The target is coenzyme PQQ synthesis protein D (PqqD) from Actinokineospora.

Target sequence: MSVSLRAEVSMATSALGAVLLDERTGKYWQLNRSGKQVLETLLAGGTLPDVVAAVTSVYRADPDTVAADAEDLVAHLLSSGLITR

Starting nanobody, numbered sequentially along the chain: QVQLQESGGGLVQAGGSLRLSCTASGRTFSSLTMGWFRQAPGKEREFVATVSRSGSSTDYADSVKGRFTISRDNAKNTVYLQMNSLKPEDTAVYYCAATPNPFLLTERFFKYWGQGTQVTVSS

The two are predicted to dock like this:
Amino acid sequence: MSVSLRAEVSMATSALGAVLLDERTGKYWQLNRSGKQVLETLLAGGTLPDVVAAVTSVYRADPDTVAADAEDLVAHLLSSGLITR
Amino acid sequence: QVQLQESGGGLVQAGGSLRLSCTASGRTFSSLTMGWFRQAPGKEREFVATVSRSGSSTDYADSVKGRFTISRDNAKNTVYLQMNSLKPEDTAVYYCAATPNPFLLTERFFKYWGQGTQVTVSS
């Protein structure tokens, strides 16, 4: 699963999470630390199993739940015009 | 289809503690990420804390980390915010909120909201 930020979207990261800003609209998406990790893994070219491994190595979470949640996040970011495949 | 009711707000002196509770009616409490937001007069509503569906993971705003603790009891459909070492800048209306989304902290993605409870911290 290969994704990229769209050109009009900026990302600010910290130890506490991430903020995506759509510079065209001024709308923002604040991600928590696990959401930041999901997105960063995918932007680095990671697969869904890579995402699950990354999240479960840091957080107590069920792997199947993490996989479903990550797919939902990707679908949301795609439909919101923040990322592309 | 989910109703949230906050309680436990009030007036407290700086350095004091309060515990907020939020009870959910509805069948899907355990499938929701729960959170607390607050809004001070003249300011935008801001994120305070969230707790994962199972209770195993929490996130906090920098301004409250180390002083506030969020927790949940899925058997009682209740989420809590323990607020210690309160400061006058903590004065706000505190809102319980819920979302099925486990990753997004932005308030527009929280689908369910309580009516808020006032916390006032005097100096």
């Amino acid at each position: 699963m290969s994704v990229s930020l769209r050109a009009e979207v900026s990302m600010a990261t910290s130890a506490l999470g991430a903020v995506l800003l759509d510079e065209r609209t001024g709308k923002y998406w604040q991600l928590n630390r696990s959401g930041k990790q999901v997105l960063e893994t995918l932007l680095a070219g990671g697969t869904l199993p890579d995402v699950v491994a990354a999240v479960t190595s840091v957080y107590r979470a069920d792997p199947d739940t993490v996989a479903a949640d990550a797919e939902d996040l990707v679908a949301h970011l795609l439909s919101s015009g923040l990322i592309t495949r | 289809q989910v109703q949230l009711q906050e309680s436990g707000g009030g007036l407290v002196q700086a350095g004091g503690s309060l515990r907020l509770s939020c009870t959910a009616s509805g069948r899907t409490f355990s499938s929701l990420t729960m959170g607390w937001f607050r809004q001070a007069p003249g300011k935008e509503r801001e994120f305070v804390a969230t707790v994962s569906r199972s209770g195993s993971s929490t996130d906090y705003a920098d301004s409250v980390k180390g002083r506030f603790t969020i927790s949940r009891d899925n058997a009682k459909n209740t989420v809590y915010l323990q607020m210690n070492s309160l400061k006058p800048e903590d004065t706000a209306v505190y809102y319980c909120a819920a979302t099925p989304n486990p990753f997004l902290l932005t308030e527009r993605f929280f689908k369910y909201w309580g009516q808020g409870t006032q916390v006032t911290v005097s100096s």

Every structure and binding outcome here comes from computation, and none has been measured.

What does D59N/F103R do to the starting nanobody? The binder's D59, in CDR2, forms a salt bridge with target R33. Its F103, in CDR3, shares a backbone hydrogen bond with target N32 and rests against S34, G35, V38, D69 and L73.

Prediction: The modelled interaction gets much weaker, and no reliable pose emerges. Arginine may put a charge where a nonpolar ring fits, while asparagine gives up the charge that pairs with R33. The starting sequence remains the working design.

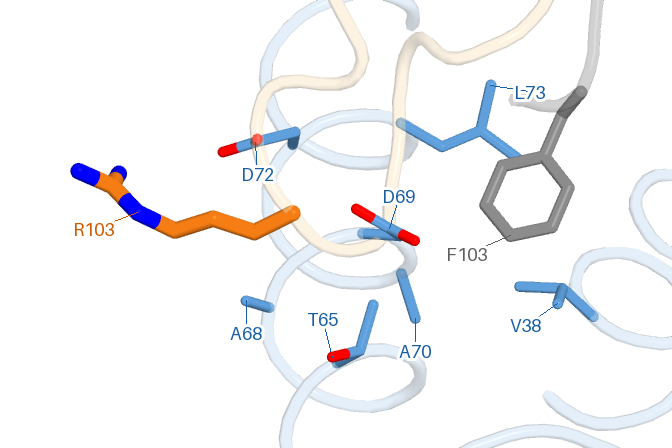
F103R laid onto the starting pose, with the old side chain gray, the new one orange and target residues, including V38, D69 and L73, blue. In every panel, a dashed line is a polar contact in that particular model; the description keeps to bonds found in a majority of the models.

How does S56G/L104P fare? Binder S56, in CDR2, hydrogen-bonds to the backbone of target R60, and L104, in CDR3, nestles against target W29, L31 and L73.

Prediction: The pair is predicted to weaken binding and leaves the nanobody's placement uncertain. Proline could both shrink the hydrophobic contact and distort the loop, though glycine's lack of a hydroxyl may also matter.

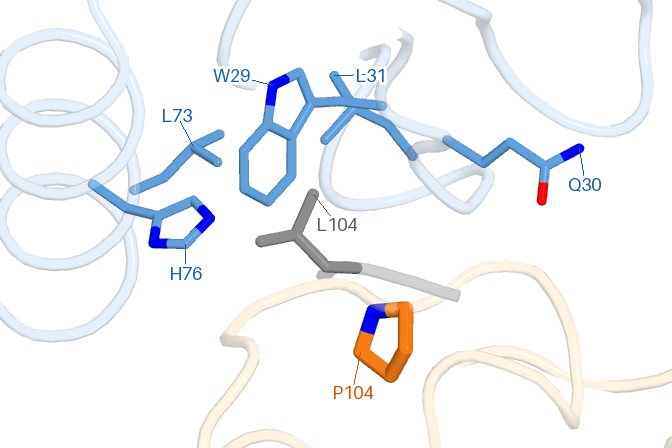
L104P beside target W29, L31 and L73.

What happens with the smaller side chains of F103L/L105A? Binder F103 lies against the target's helices at V38 and L73. L105, also in CDR3, pairs its backbone with that of target Q30 and touches Q30, L31 and N32.

Prediction: The predicted effect is strongly negative, with no dependable model of the complex. Backbone hydrogen bonds remain chemically possible, so the likelier cost is lost side-chain packing at one or both positions.

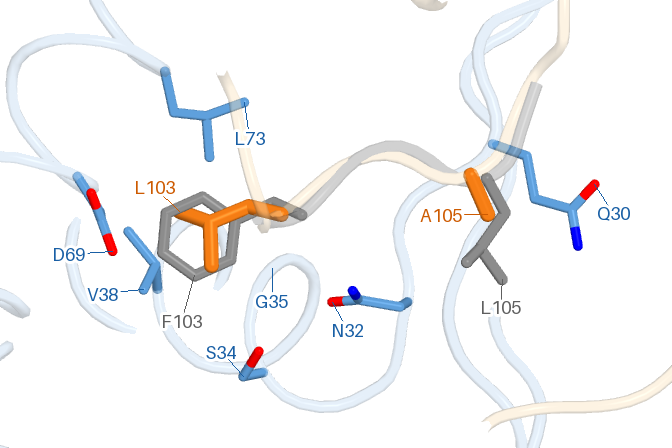
F103L/L105A with target Q30, N32, V38 and L73.

Does D59N/F109R help or hurt? Binder D59 pairs with target R33, while F109, in CDR3, leans on the rings of target W29 and H76.

Prediction: This design is predicted to impair binding severely, and its contacts cannot be assigned. Arginine may be a poor substitute among aromatic rings. D59N again has a partner, so its own share is unknown.

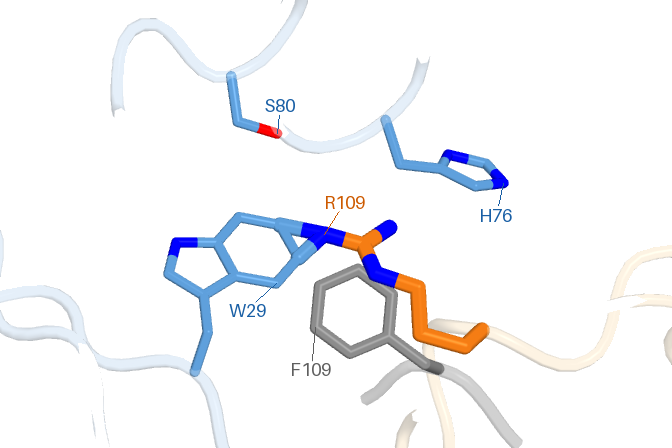
F109R near target W29, H76 and S80.

What follows from L105M/F109Y? Binder L105 lies along target Q30, L31 and N32, and binder F109 meets target W29 and H76.

Prediction: The modelled interaction gets weaker, without a settled pose. Both mutations are conservative, which suggests that at least one site is sensitive to detail, whether the branched shape of leucine or an added hydroxyl on the ring.

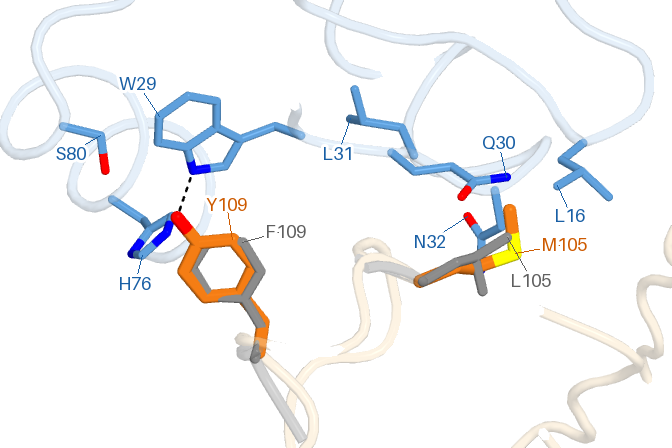
L105M/F109Y among target L16, W29, Q30, N32 and H76.

How does the interface respond to F103Y/R108S? Binder F103 sits against target G35, V38 and their neighbours. R108, in CDR3, hydrogen-bonds to the backbone of target Y28 and lies against W29.

Prediction: The predicted effect is negative. Y103 keeps the contacts of phenylalanine, but S108 only grazes target W29 and H76. Binder L104 gains contact with H76, while binder T58 loses its backbone hydrogen bond to target R33. Serine is probably too short to replace arginine, although burying the tyrosine hydroxyl could also cost something.

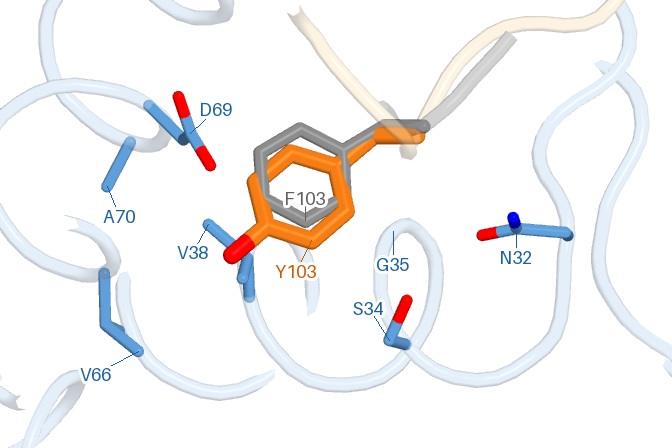
F103Y with target N32, G35, V38 and D69.

What about P102H/R108L? Binder P102, in CDR3, touches target D69 and hydrogen-bonds through its backbone to N32. Binder R108 reaches the backbone of target Y28 and contacts W29.

Prediction: These mutations are predicted to weaken binding greatly, and no trustworthy pose results. A leucine side chain cannot donate a hydrogen bond, and histidine lacks the ring constraint with which proline may shape the loop.

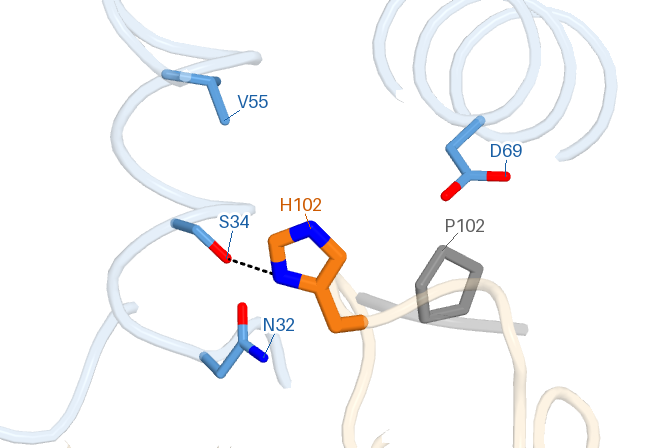
P102H near target N32, S34 and D69.

What does P102D do alone? It replaces the same binder proline, which contacts target N32 and D69.

Prediction: The mutation is predicted to impair binding, leaving the arrangement of the complex unclear. Aspartate may be repelled by D69, but a need for proline's rigidity would fit both this design and the histidine one.

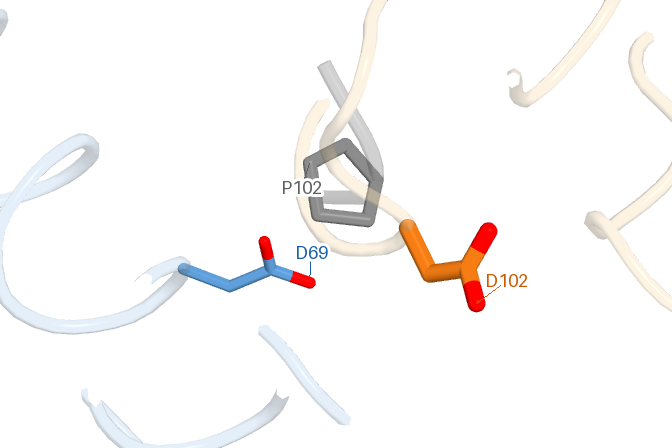
P102D beside target D69.

Does T33V make a difference? The binder's T33, in CDR1, has no consistent contact with the target.

Prediction: The modelled interaction gets much stronger, and T33V enters the working design. V33 makes no consistent contact either, so contacts do not explain the gain. Exchanging a hydroxyl for a methyl might improve packing within the nanobody and support its binding loops.

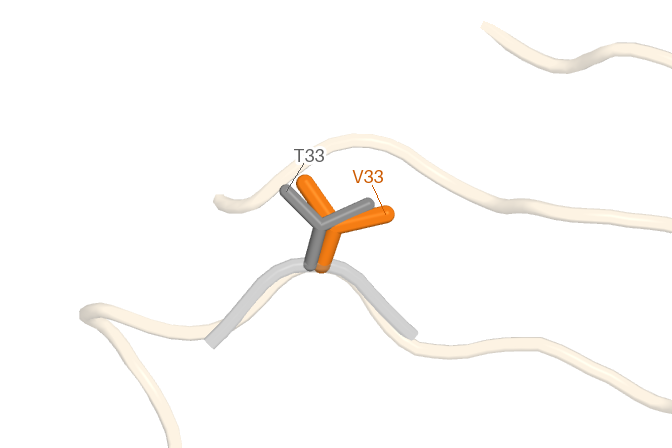
T33V, with no target residue near enough to be drawn.

With V33 in place, what comes of S57F/L104E? Binder S57, in CDR2, just brushes target Y59, while binder L104 sits against target W29, L31 and L73.

Prediction: The predicted effect is large and negative, with no credible pose, so the working design is unchanged. A carboxylate on that hydrophobic patch is a likely cause, though the bulk of F57 cannot be ruled out.

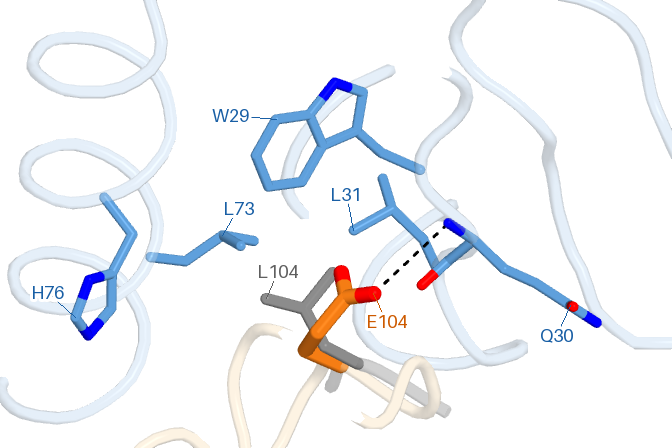
L104E facing target W29, L31 and L73.

How does F103W/L104V, which enlarges one side chain and shrinks the next, turn out? Binder F103 covers target S34, G35, V38, D69 and L73, and binder L104 covers target W29, L31 and L73.

Prediction: The modelled interaction gets weaker. W103 keeps the old contacts and adds target V66 and A70, but V104 only skims Q30, L31, N32 and L73. Elsewhere, binder N101 gains a hydrogen bond to target D72, and binder T106 and R108 gain packing against target W29 and K27, respectively. The loss of leucine's snug fit may outweigh these additions, or tryptophan may strain the loop.

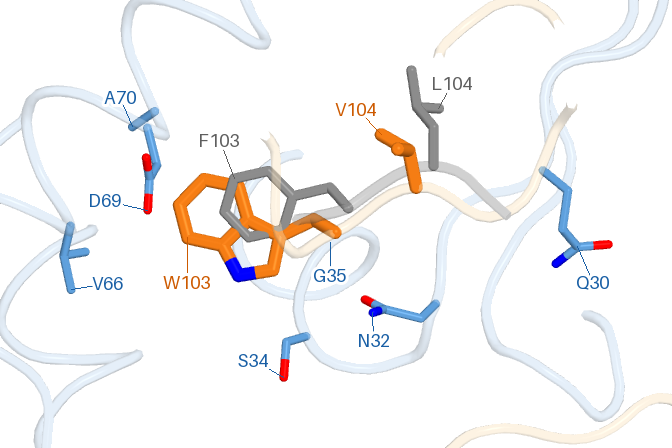
F103W/L104V with target Q30, N32, V66, D69 and A70.

What is the effect of R53K/F109Y? Binder R53, in CDR2, forms a salt bridge with target D69, and binder F109 rests on target W29 and H76.

Prediction: The pair is predicted to weaken binding sharply, and the new contacts are unresolved. Lysine keeps the charge but lacks the reach of arginine. Both designs containing F109Y lose ground, which casts suspicion on the hydroxyl without isolating it.

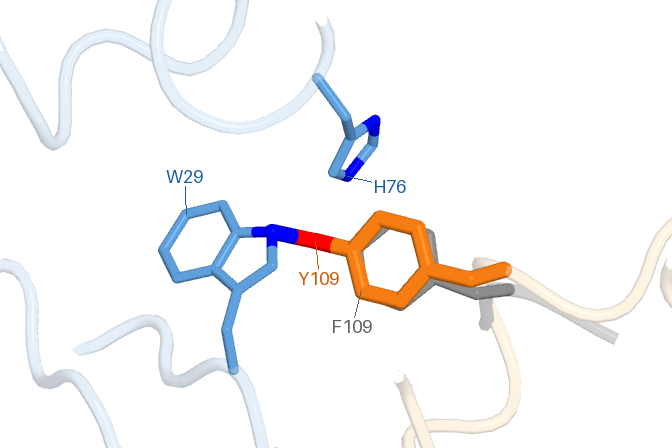
F109Y beside target W29 and H76.

Where does T106D lead? Binder T106, in CDR3, touches target Y28 and hydrogen-bonds to the backbone of Q30.

Prediction: This mutation alone makes the modelled interaction far weaker, with no well-defined pose. Threonine offers a hydroxyl for bonding and a methyl for packing, and charged aspartate probably replaces neither along this target strand.

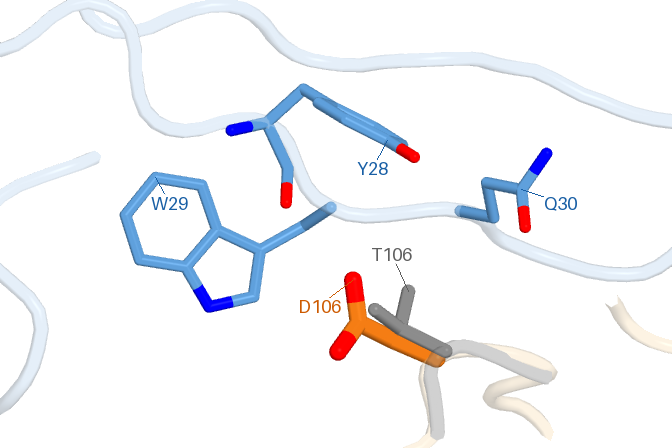
T106D alongside target Y28, W29 and Q30.

What does D59Q change? In the current working design, binder D59 makes only glancing contact with target L16, N32 and R33.

Prediction: It is predicted to impair binding heavily, and the nanobody cannot be placed reliably. Such light contacts hardly explain the size of the loss. Still, every design that neutralizes D59 fares much worse, suggesting that a negative charge near R33 matters.

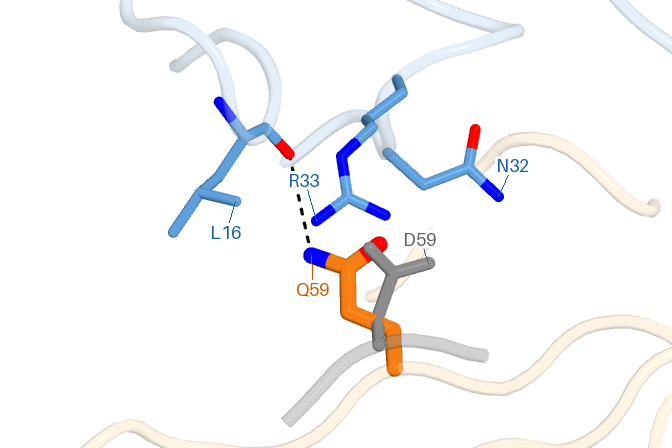
D59Q near target L16, N32 and R33.

How do the added charges of S56D/P100K play out? Binder S56 now only brushes target R60, and P100, in CDR3, has no lasting target contact.

Prediction: The predicted effect is positive, and both mutations join T33V in the working design. D56 still only brushes R60, and K100 makes no lasting contact. Binder D59 gains a hydrogen bond to target N32, while binder K65 comes near the like charge of target R33. Attraction between D56 and R60, or a shift in CDR3, might help, but neither mutation is tested alone.

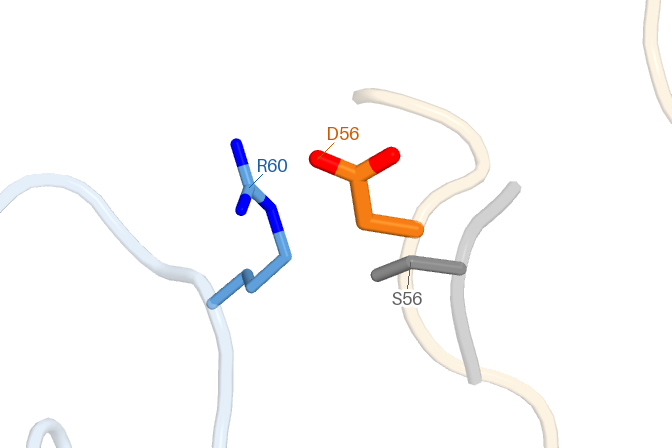
S56D beside target R60.

What results from F103L/R108G? Binder F103 lies against the target surface around V38 and L73, and binder R108 hydrogen-bonds to the backbone of target Y28.

Prediction: The modelled interaction becomes much weaker and yields no convincing pose, so neither mutation is kept. Leucine may underfill the site of the ring, while glycine removes a side chain and may loosen the loop.

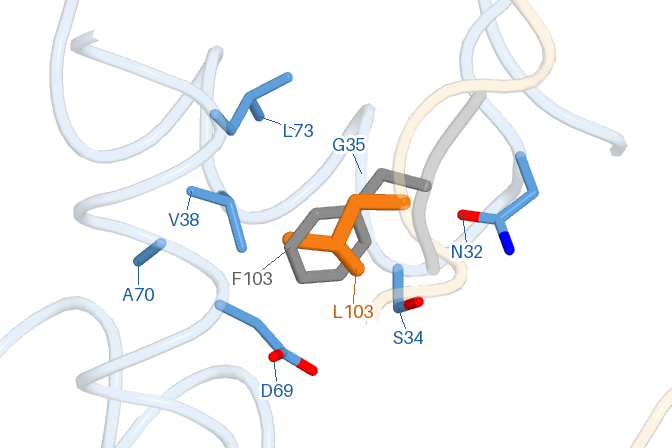
F103L among target G35, V38, D69 and L73.

What does N101K/K111L bring? Neither of these binder CDR3 residues has a persistent target contact in the working design.

Prediction: The pair is predicted to strengthen binding, and both mutations are kept. K101 forms a salt bridge with target D72, while L111 has no persistent contact. Pairing lysine with this acidic helix is a plausible reason, although K111L may contribute indirectly.

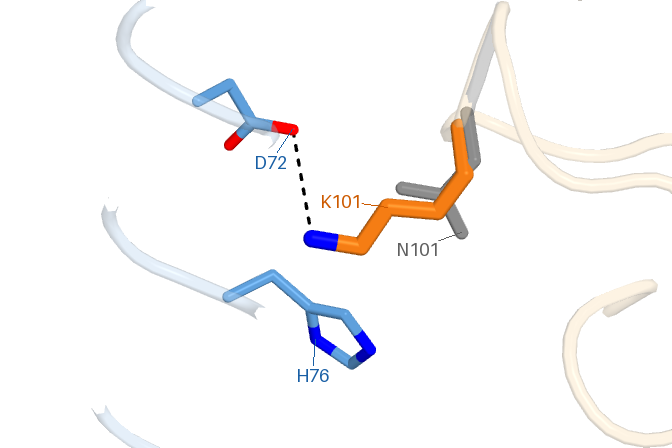
N101K near target D72 and H76.

The best design overall carries T33V/S56D/P100K/N101K/K111L and is predicted to bind far better than the starting nanobody, with a confidently modelled interface.

Final sequence: QVQLQESGGGLVQAGGSLRLSCTASGRTFSSLVMGWFRQAPGKEREFVATVSRSGDSTDYADSVKGRFTISRDNAKNTVYLQMNSLKPEDTAVYYCAATKKPFLLTERFFLYWGQGTQVTVSS

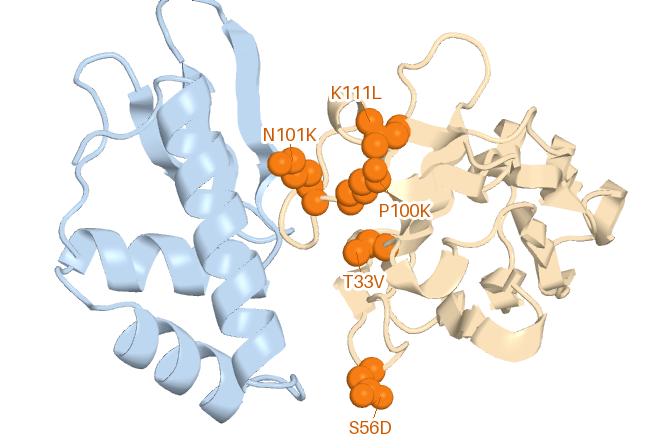
The whole final complex, with the target pale blue, the binder pale orange and side chains that differ from the start as orange spheres.

Against PqqD, the predictions favor a CDR3 that hydrogen-bonds to the target backbone at Y28, Q30 and N32 and covers the adjoining hydrophobic surface. On the binder, that means rigid P102, aromatic F103 against target V38 and L73, leucines at 104 and 105, small hydroxyl-bearing T106, long hydrogen-bonding R108, and F109 against target W29 and H76. The evidence is most direct for P102 and T106, since the others change only in pairs.

Around this core, the predictions favor complementary charges: binder R53 and K101 opposite target D69 and D72, and binder D59 opposite target R33. They also favor valine at binder position 33, despite its lack of steady contact, and the D56/K100 pair. They disfavor designs that neutralize D59, put charges in the nonpolar core or shorten its side chains, and even the designs with larger aromatic rings at 103 or 109 bring no predicted gain.